Researcher: A phenylalanine in a loop marks this site on the iron-sulfur subunit of bacterial succinate dehydrogenase/fumarate reductase.

The target sequence is: MPERKRGPVDEGKIRELLGRKKGRMKLCLTACASCGLCAESCFLFMSHDKDPRYMPSYKMVHSLGRLYRKRGKVSRGQLEEMKELVFKNCALCGRCYCPFGIDIPNVIAFARAILRSQGIYGMYPHSVGGPEAERRDGDTPQGE

The starting three-helix minibinder is: PSFMETMGRRMIKQAERMAKEDSPEEGRRHKKYFEEALRVAETDEEEAMRMMREFFRELQRQQ

Computed backbone of the complex, before any changes:
Amino acid sequence: MPERKRGPVDEGKIRELLGRKKGRMKLCLTACASCGLCAESCFLFMSHDKDPRYMPSYKMVHSLGRLYRKRGKVSRGQLEEMKELVFKNCALCGRCYCPFGIDIPNVIAFARAILRSQGIYGMYPHSVGGPEAERRDGDTPQGE
Amino acid sequence: PSFMETMGRRMIKQAERMAKEDSPEEGRRHKKYFEEALRVAETDEEEAMRMMREFFRELQRQQ
Repeated sequence: MPERKRGPVDEGKIRELLGRKKGRMKLCLTACASCGLCAESCFLFMSHDKDPRYMPSYKMVHSLGRLYRKRGKVSRGQLEEMKELVFKNCALCGRCYCPFGIDIPNVIAFARAILRSQGIYGMYPHSVGGPEAERRDGDTPQGE
Repeated sequence: PSFMETMGRRMIKQAERMAKEDSPEEGRRHKKYFEEALRVAETDEEEAMRMMREFFRELQRQQ
């Protein structure tokens, strides 16, 4: 059906969104020391063989952190890589513990919002039939 | 060098960038906060960690 509906990435829109929270988000990203303590509180990390791509800090640094480092100059393929990190590999459960107080779920939620601005959504967490479509959590309505 | 010391120096540099590129007043205020946290960490790393948690709690509340 859609032949080109995923047109070129709108880098201007991404930069606009990144600019809205730049100072505060970069403080969060800078404070991450990659110590890994947050992973101990992540159910998905523990249930996926401690795959580094499920670590809360990894997801945050390689999604929103990558967007800031690239100043929004990312390809559709790079956004698709981030989609896995912030939708499939994260449920936004809020259980991440950072000893320095970084609100990792909030950082990941902002990355999700940027991906949505480019038409990239998290439909199903594990791609098997039977998910509850009613509570698509990707959009934490309270904080976003 | 302690874990807290390394992180504190990185945060000071980020606050300096903020003061130069985004908000001079906010960047300078944060730089002073992180400098104090770094000084506290020399003798009381637990208190310095509490200072960092309080910083991010307040930052989140302002969003």

Modeller: All structures and outcomes here are computed predictions, and real binding may differ. That phenylalanine is the target's F100. Binder helices 1 and 3 cover its loop and a target helix bearing K22, R24, K26 and L27.

Researcher: Does the binder mutant R10I/M11N lose or gain affinity?

Modeller: It loses a great deal of predicted affinity. In helix 1, R10 hydrogen-bonds to the backbone of target T30 and C32, while M11 lies against target L27, T30 and A31. The mutant cannot be placed reliably. Isoleucine's side chain cannot make those bonds and asparagine is polar, so either could be responsible.

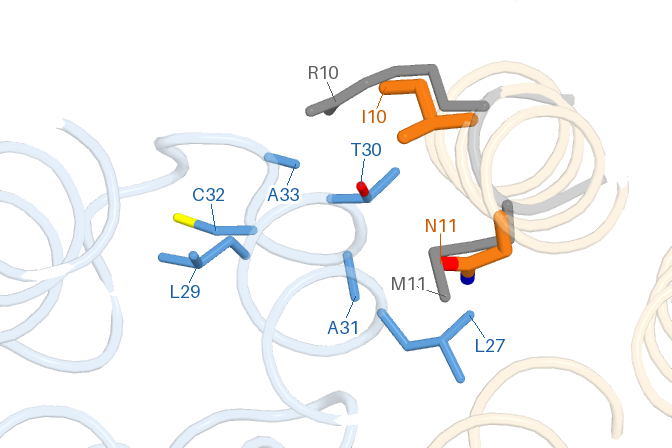
R10I/M11N is overlaid on the earlier pose, with old side chains gray, new ones orange, and target residues including L27, T30 and C32 blue. Here and below, any dashes link polar atoms that lie close in one sampled model; some don't hold up in repeat predictions, and the text doesn't count them.

Researcher: Would M4W/E21K compromise the binder's hold?

Modeller: Yes, the predicted hold weakens. Tryptophan makes fuller contact with target F100, but E21, further along helix 1, gives up its salt bridge to target K22. Reversing that charge may outweigh the added packing.

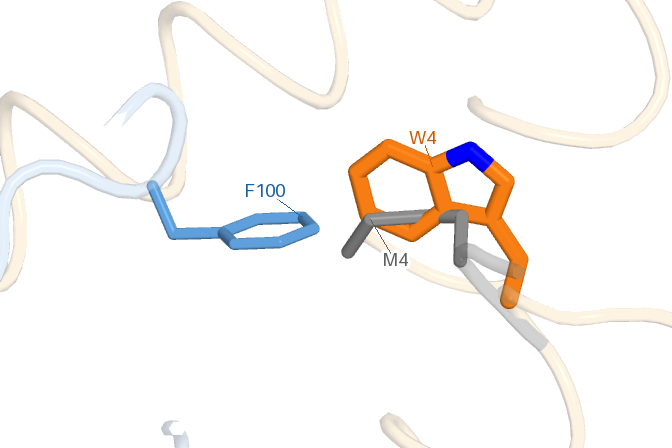
M4W is shown beside target F100.

Researcher: Up, down or flat: binding after M18F?

Modeller: Up, in the prediction, making this the best design so far. Both side chains reach from helix 1 to target G23 and L27, and binder L59 now meets that leucine too. A flat ring plausibly fits well over glycine, which has no side chain.

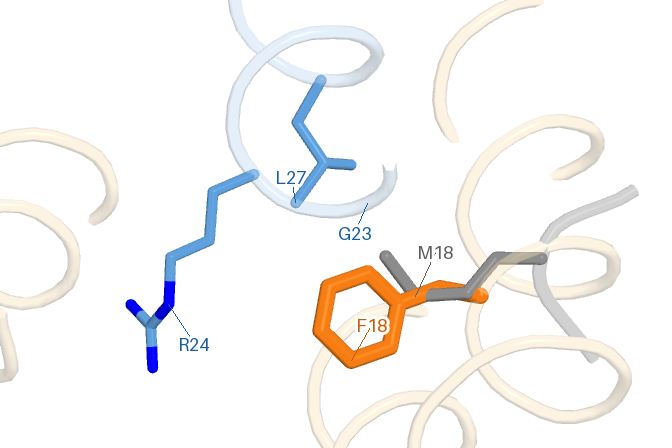
M18F is shown with target G23, R24 and L27.

Researcher: Is Q14E an upgrade on that?

Modeller: No, a large predicted downgrade. This helix 1 position still touches target K26, L27 and T30, and binder R17 now sits near target K22. Those like charges may repel, but the contacts hardly explain so large a loss.

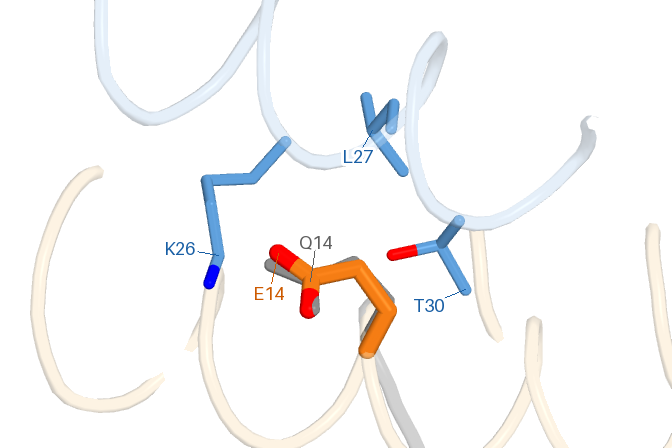
Q14E is shown with target K26, L27 and T30.

Researcher: What happens to binding with Q14E/D22H?

Modeller: It is predicted to weaken, though less than with Q14E alone. At the end of helix 1, D22 only grazes target G23, whereas histidine hydrogen-bonds to its backbone and rests against target K22. That probably offsets part of the loss.

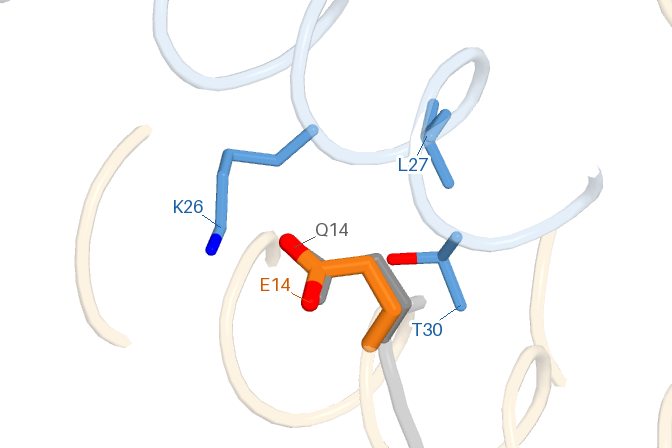
The pair's Q14E mutation appears beside target K26, L27 and T30.

Researcher: Does F18T/M52Y/L59W gain or lose affinity?

Modeller: It is expected to lose heavily, and its placement is uncertain. Threonine removes the ring covering target G23 and L27. In helix 3, M52 skims target F100 and L59 meets target R24 and L27, where bulkier rings might not fit.

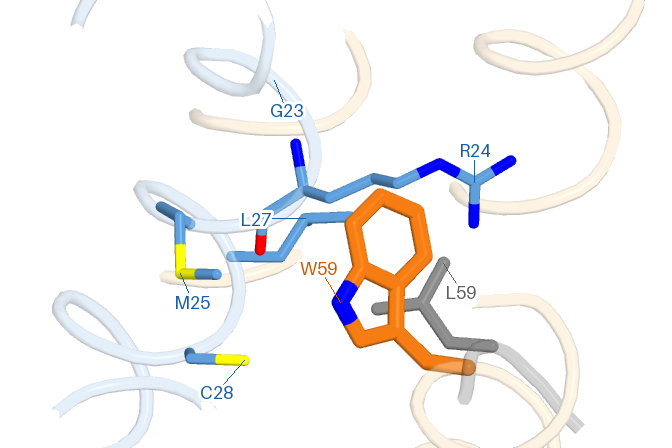
L59W is overlaid on the earlier pose near target R24, L27 and C28.

Researcher: Would Q14K/F18M/Q60D loosen the hold?

Modeller: Yes, severely, in a prediction that finds no dependable arrangement. Lysine brings positive charge toward target K26, the F18 ring goes, and aspartate replaces a helix 3 glutamine that hydrogen-bonds to target D103. Repulsion at both places is plausible.

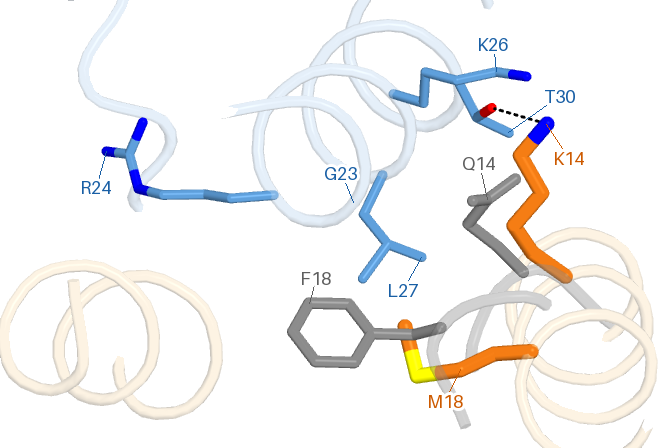
Q14K/F18M is shown with target G23, K26, L27 and T30.

Researcher: Is binding up, down or flat after R53M/F56W?

Modeller: Far down, as modelled, with no convincing placement. In helix 3, R53 hydrogen-bonds to the backbone of target P99, and F56 nestles among target L27, C28, A31, G101 and I102. Methionine cannot replace that bond, and tryptophan may be too large.

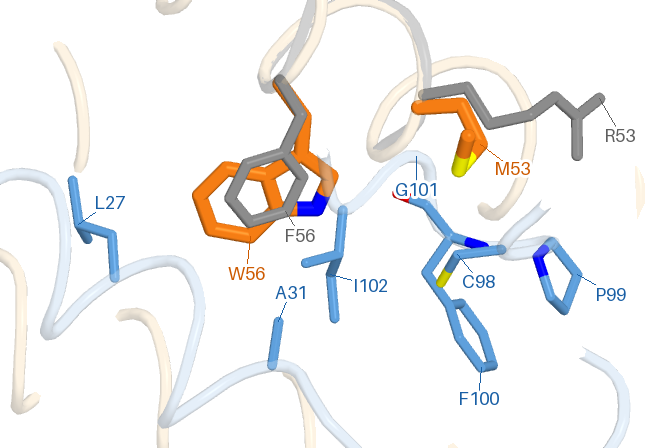
R53M/F56W is overlaid on the earlier pose near target L27, P99 and F100.

Researcher: Is G8L/Q14E/D22H an upgrade?

Modeller: Yes, a predicted upgrade, and all three join F18 in the best design so far. H22 again bonds to the backbone of target G23. Only G8L separates this from the weaker Q14E/D22H mutant, yet neither residue at position 8 makes lasting target contact. Replacing flexible glycine with leucine may steady helix 1.

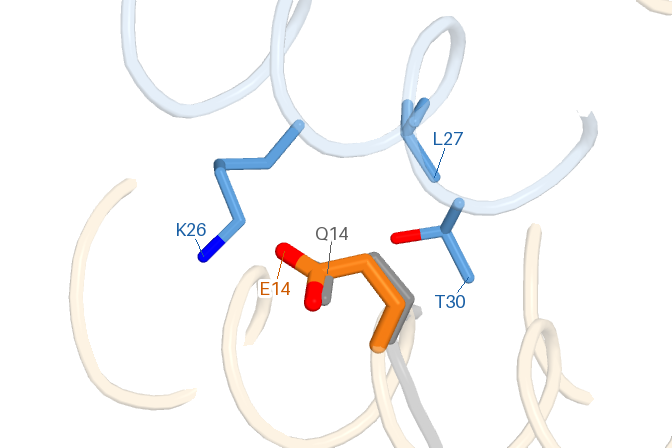
The trio's Q14E mutation appears with target K26, L27 and T30.

Researcher: What happens if we go with H22E/Q60L?

Modeller: Predicted binding gets weaker. Glutamate loses histidine's hydrogen bond and only brushes target K22 and G23. Position 60 scarcely reaches target D103 before or after, so H22E is the likelier cause, though it is not isolated.

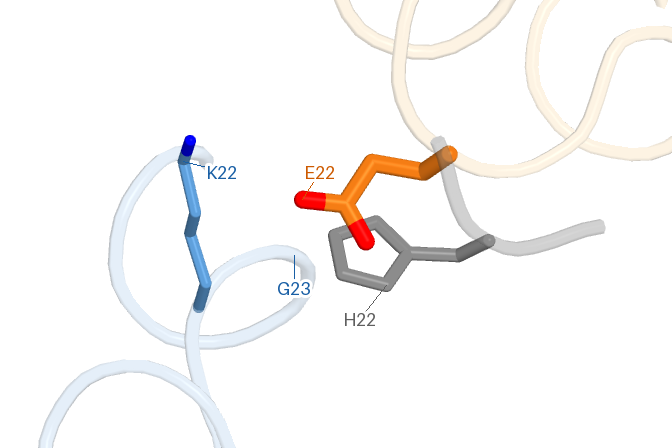
H22E is shown beside target K22 and G23.

Researcher: Does R10L/F55V lose or gain affinity?

Modeller: Computed affinity drops sharply, leaving no trustworthy pose. Leucine cannot supply R10's bonds to the backbone of target T30 and C32, and valine in helix 3 may fall short of target L27, which F55 touches.

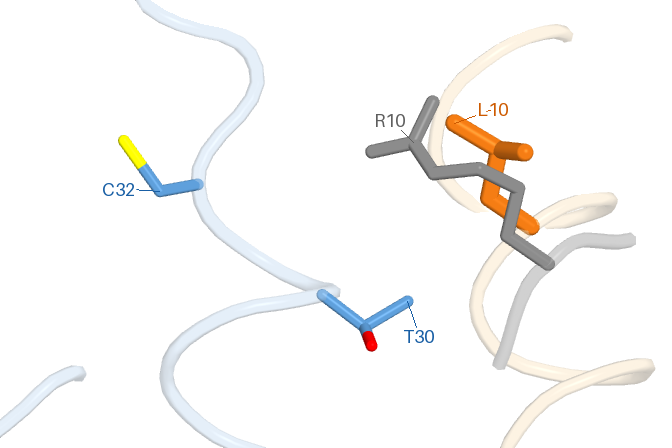
R10L is shown with target T30 and C32.

Researcher: Would M49V/M52V compromise the hold?

Modeller: Yes, the expected hold is much weaker. Both valines still touch target F100, but position 49 no longer reaches target P99. Short, branched valine may cover this loop less well than flexible methionine, and may also unsettle helix 3.

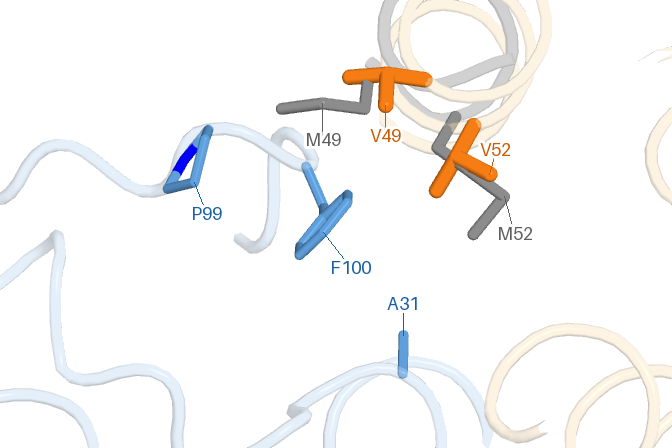
M49V/M52V is shown with target A31, P99 and F100.

Researcher: Up, down or flat after A37M/L59Y/Q60L?

Modeller: Predicted binding is far down. Position 37, in helix 2, stays off the interface, Y59 keeps leucine's contacts with target R24 and L27, and position 60 remains marginal. Binder E14 and H22 lose contact with target T30 and K22 respectively, so added bulk may shift the fit.

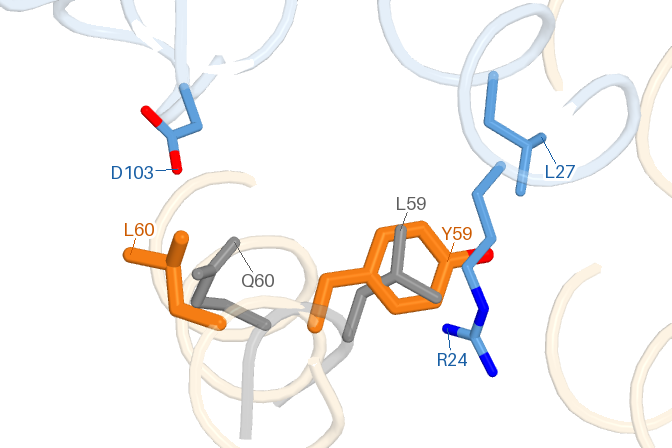
L59Y/Q60L is shown with target R24, L27 and D103.

Researcher: Is L59V/Q60Y an upgrade?

Modeller: No, a modelled downgrade. Tyrosine gains packing against target C28 and D103, but binder positions 59 and 34 both lose target L27. Covering that leucine may matter more than the new contacts.

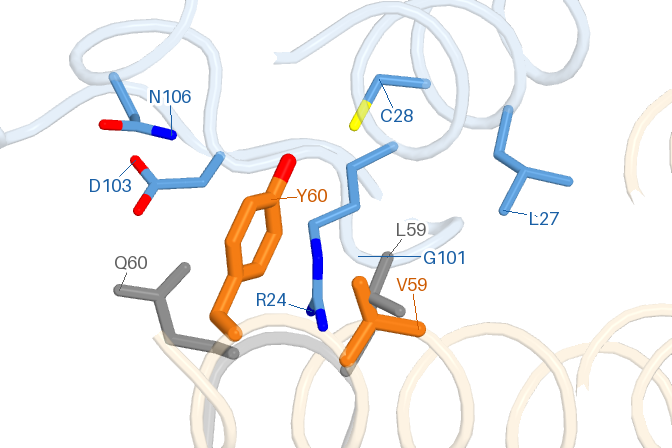
L59V/Q60Y is shown with target R24, L27, C28 and D103.

Researcher: What does F18M/H22E do to binding?

Modeller: It is expected to weaken it. Methionine still meets target G23 and L27, and glutamate here keeps the bond to that glycine's backbone but no longer packs against it. The two rings probably cover this patch better.

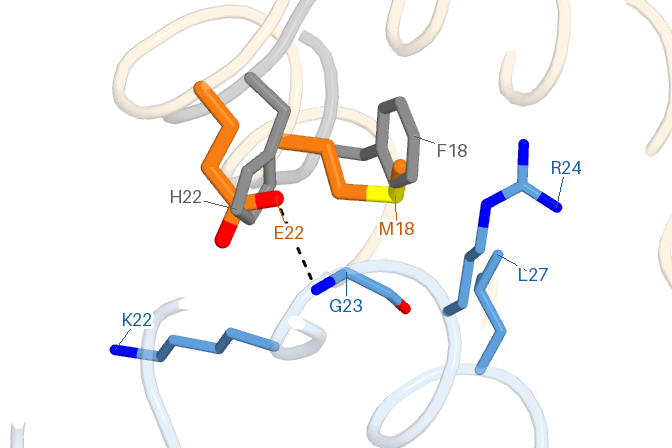
F18M/H22E is shown with target K22, G23 and L27.

Researcher: Does R10S/H22F/F56Y gain or lose affinity?

Modeller: It loses much of its predicted affinity and has no clear docking position. The side chains bonding to the backbone of target T30, C32 and G23 go, while tyrosine adds a hydroxyl to F56's largely nonpolar surroundings. Any of these could contribute.

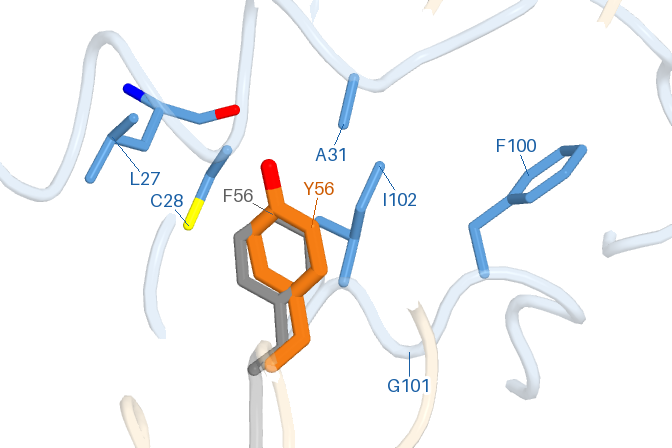
F56Y is overlaid on the earlier pose near target L27, A31 and I102.

Researcher: Would T6P/E45P compromise the hold?

Modeller: Unlikely; the hold is predicted to tighten, and this becomes the best design so far. Neither position consistently touches the target, before or after, though binder F3 regains target F100. Prolines early in helices 1 and 3 might stiffen the fold.

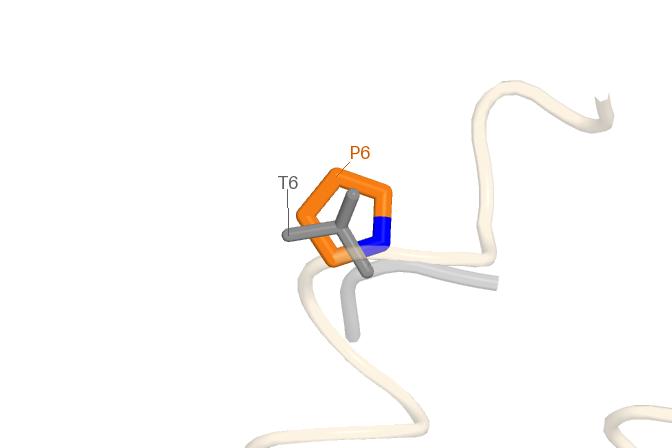
T6P is shown with no target residue close enough to draw.

Researcher: Up, down or flat with M7I?

Modeller: Flat, by the prediction, so M7 stays. Isoleucine in helix 1 keeps target A33 and F100 but loses target A31, a contact that seems dispensable here.

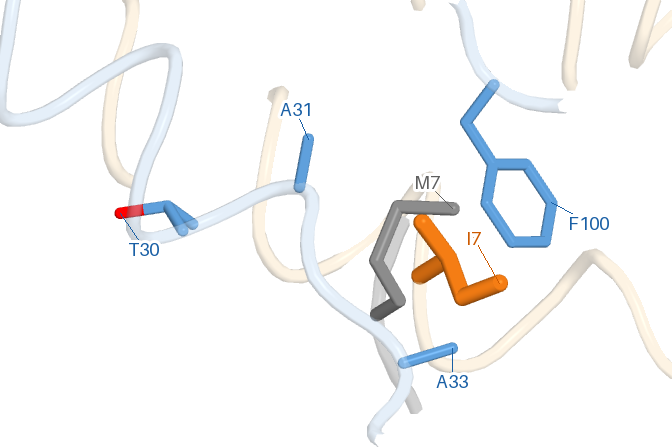
M7I is shown with target A31, A33 and F100.

Researcher: Which design is best overall?

Modeller: The one carrying T6P/G8L/Q14E/M18F/D22H/E45P, predicted to bind far better than the start.

Its sequence is: PSFMEPMLRRMIKEAERFAKEHSPEEGRRHKKYFEEALRVAETDPEEAMRMMREFFRELQRQQ

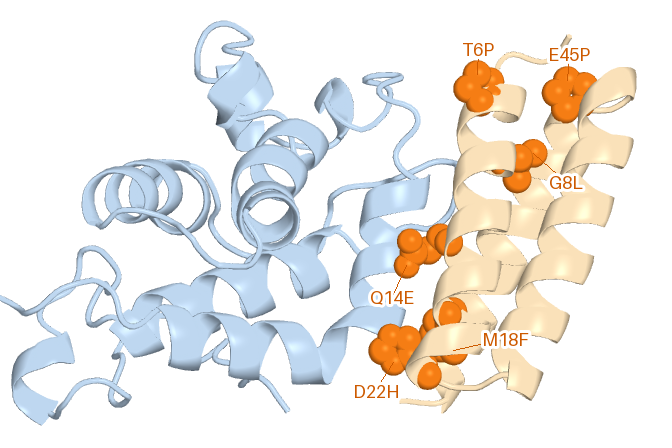
The final complex shows the target in pale blue, the binder in pale orange and the mutated side chains as orange spheres.

Researcher: What does this target want from a binder?

Modeller: The predictions favor nonpolar cover of two patches: binder M11, F18, F55, F56 and L59 around target L27, and binder M7, M49 and M52 around target F100. Around these, they favor hydrogen bonds to the target backbone from R10, H22 and R53, and an acidic E21 facing target K22. Away from the interface, they prefer leucine to glycine at position 8 and favor the proline pair.

They disfavor Q14E alone, and mutants that replace R10, shorten the helix 3 methionines, enlarge F56 or resize L59. Those last warnings come from combined mutations, so each position's share remains uncertain.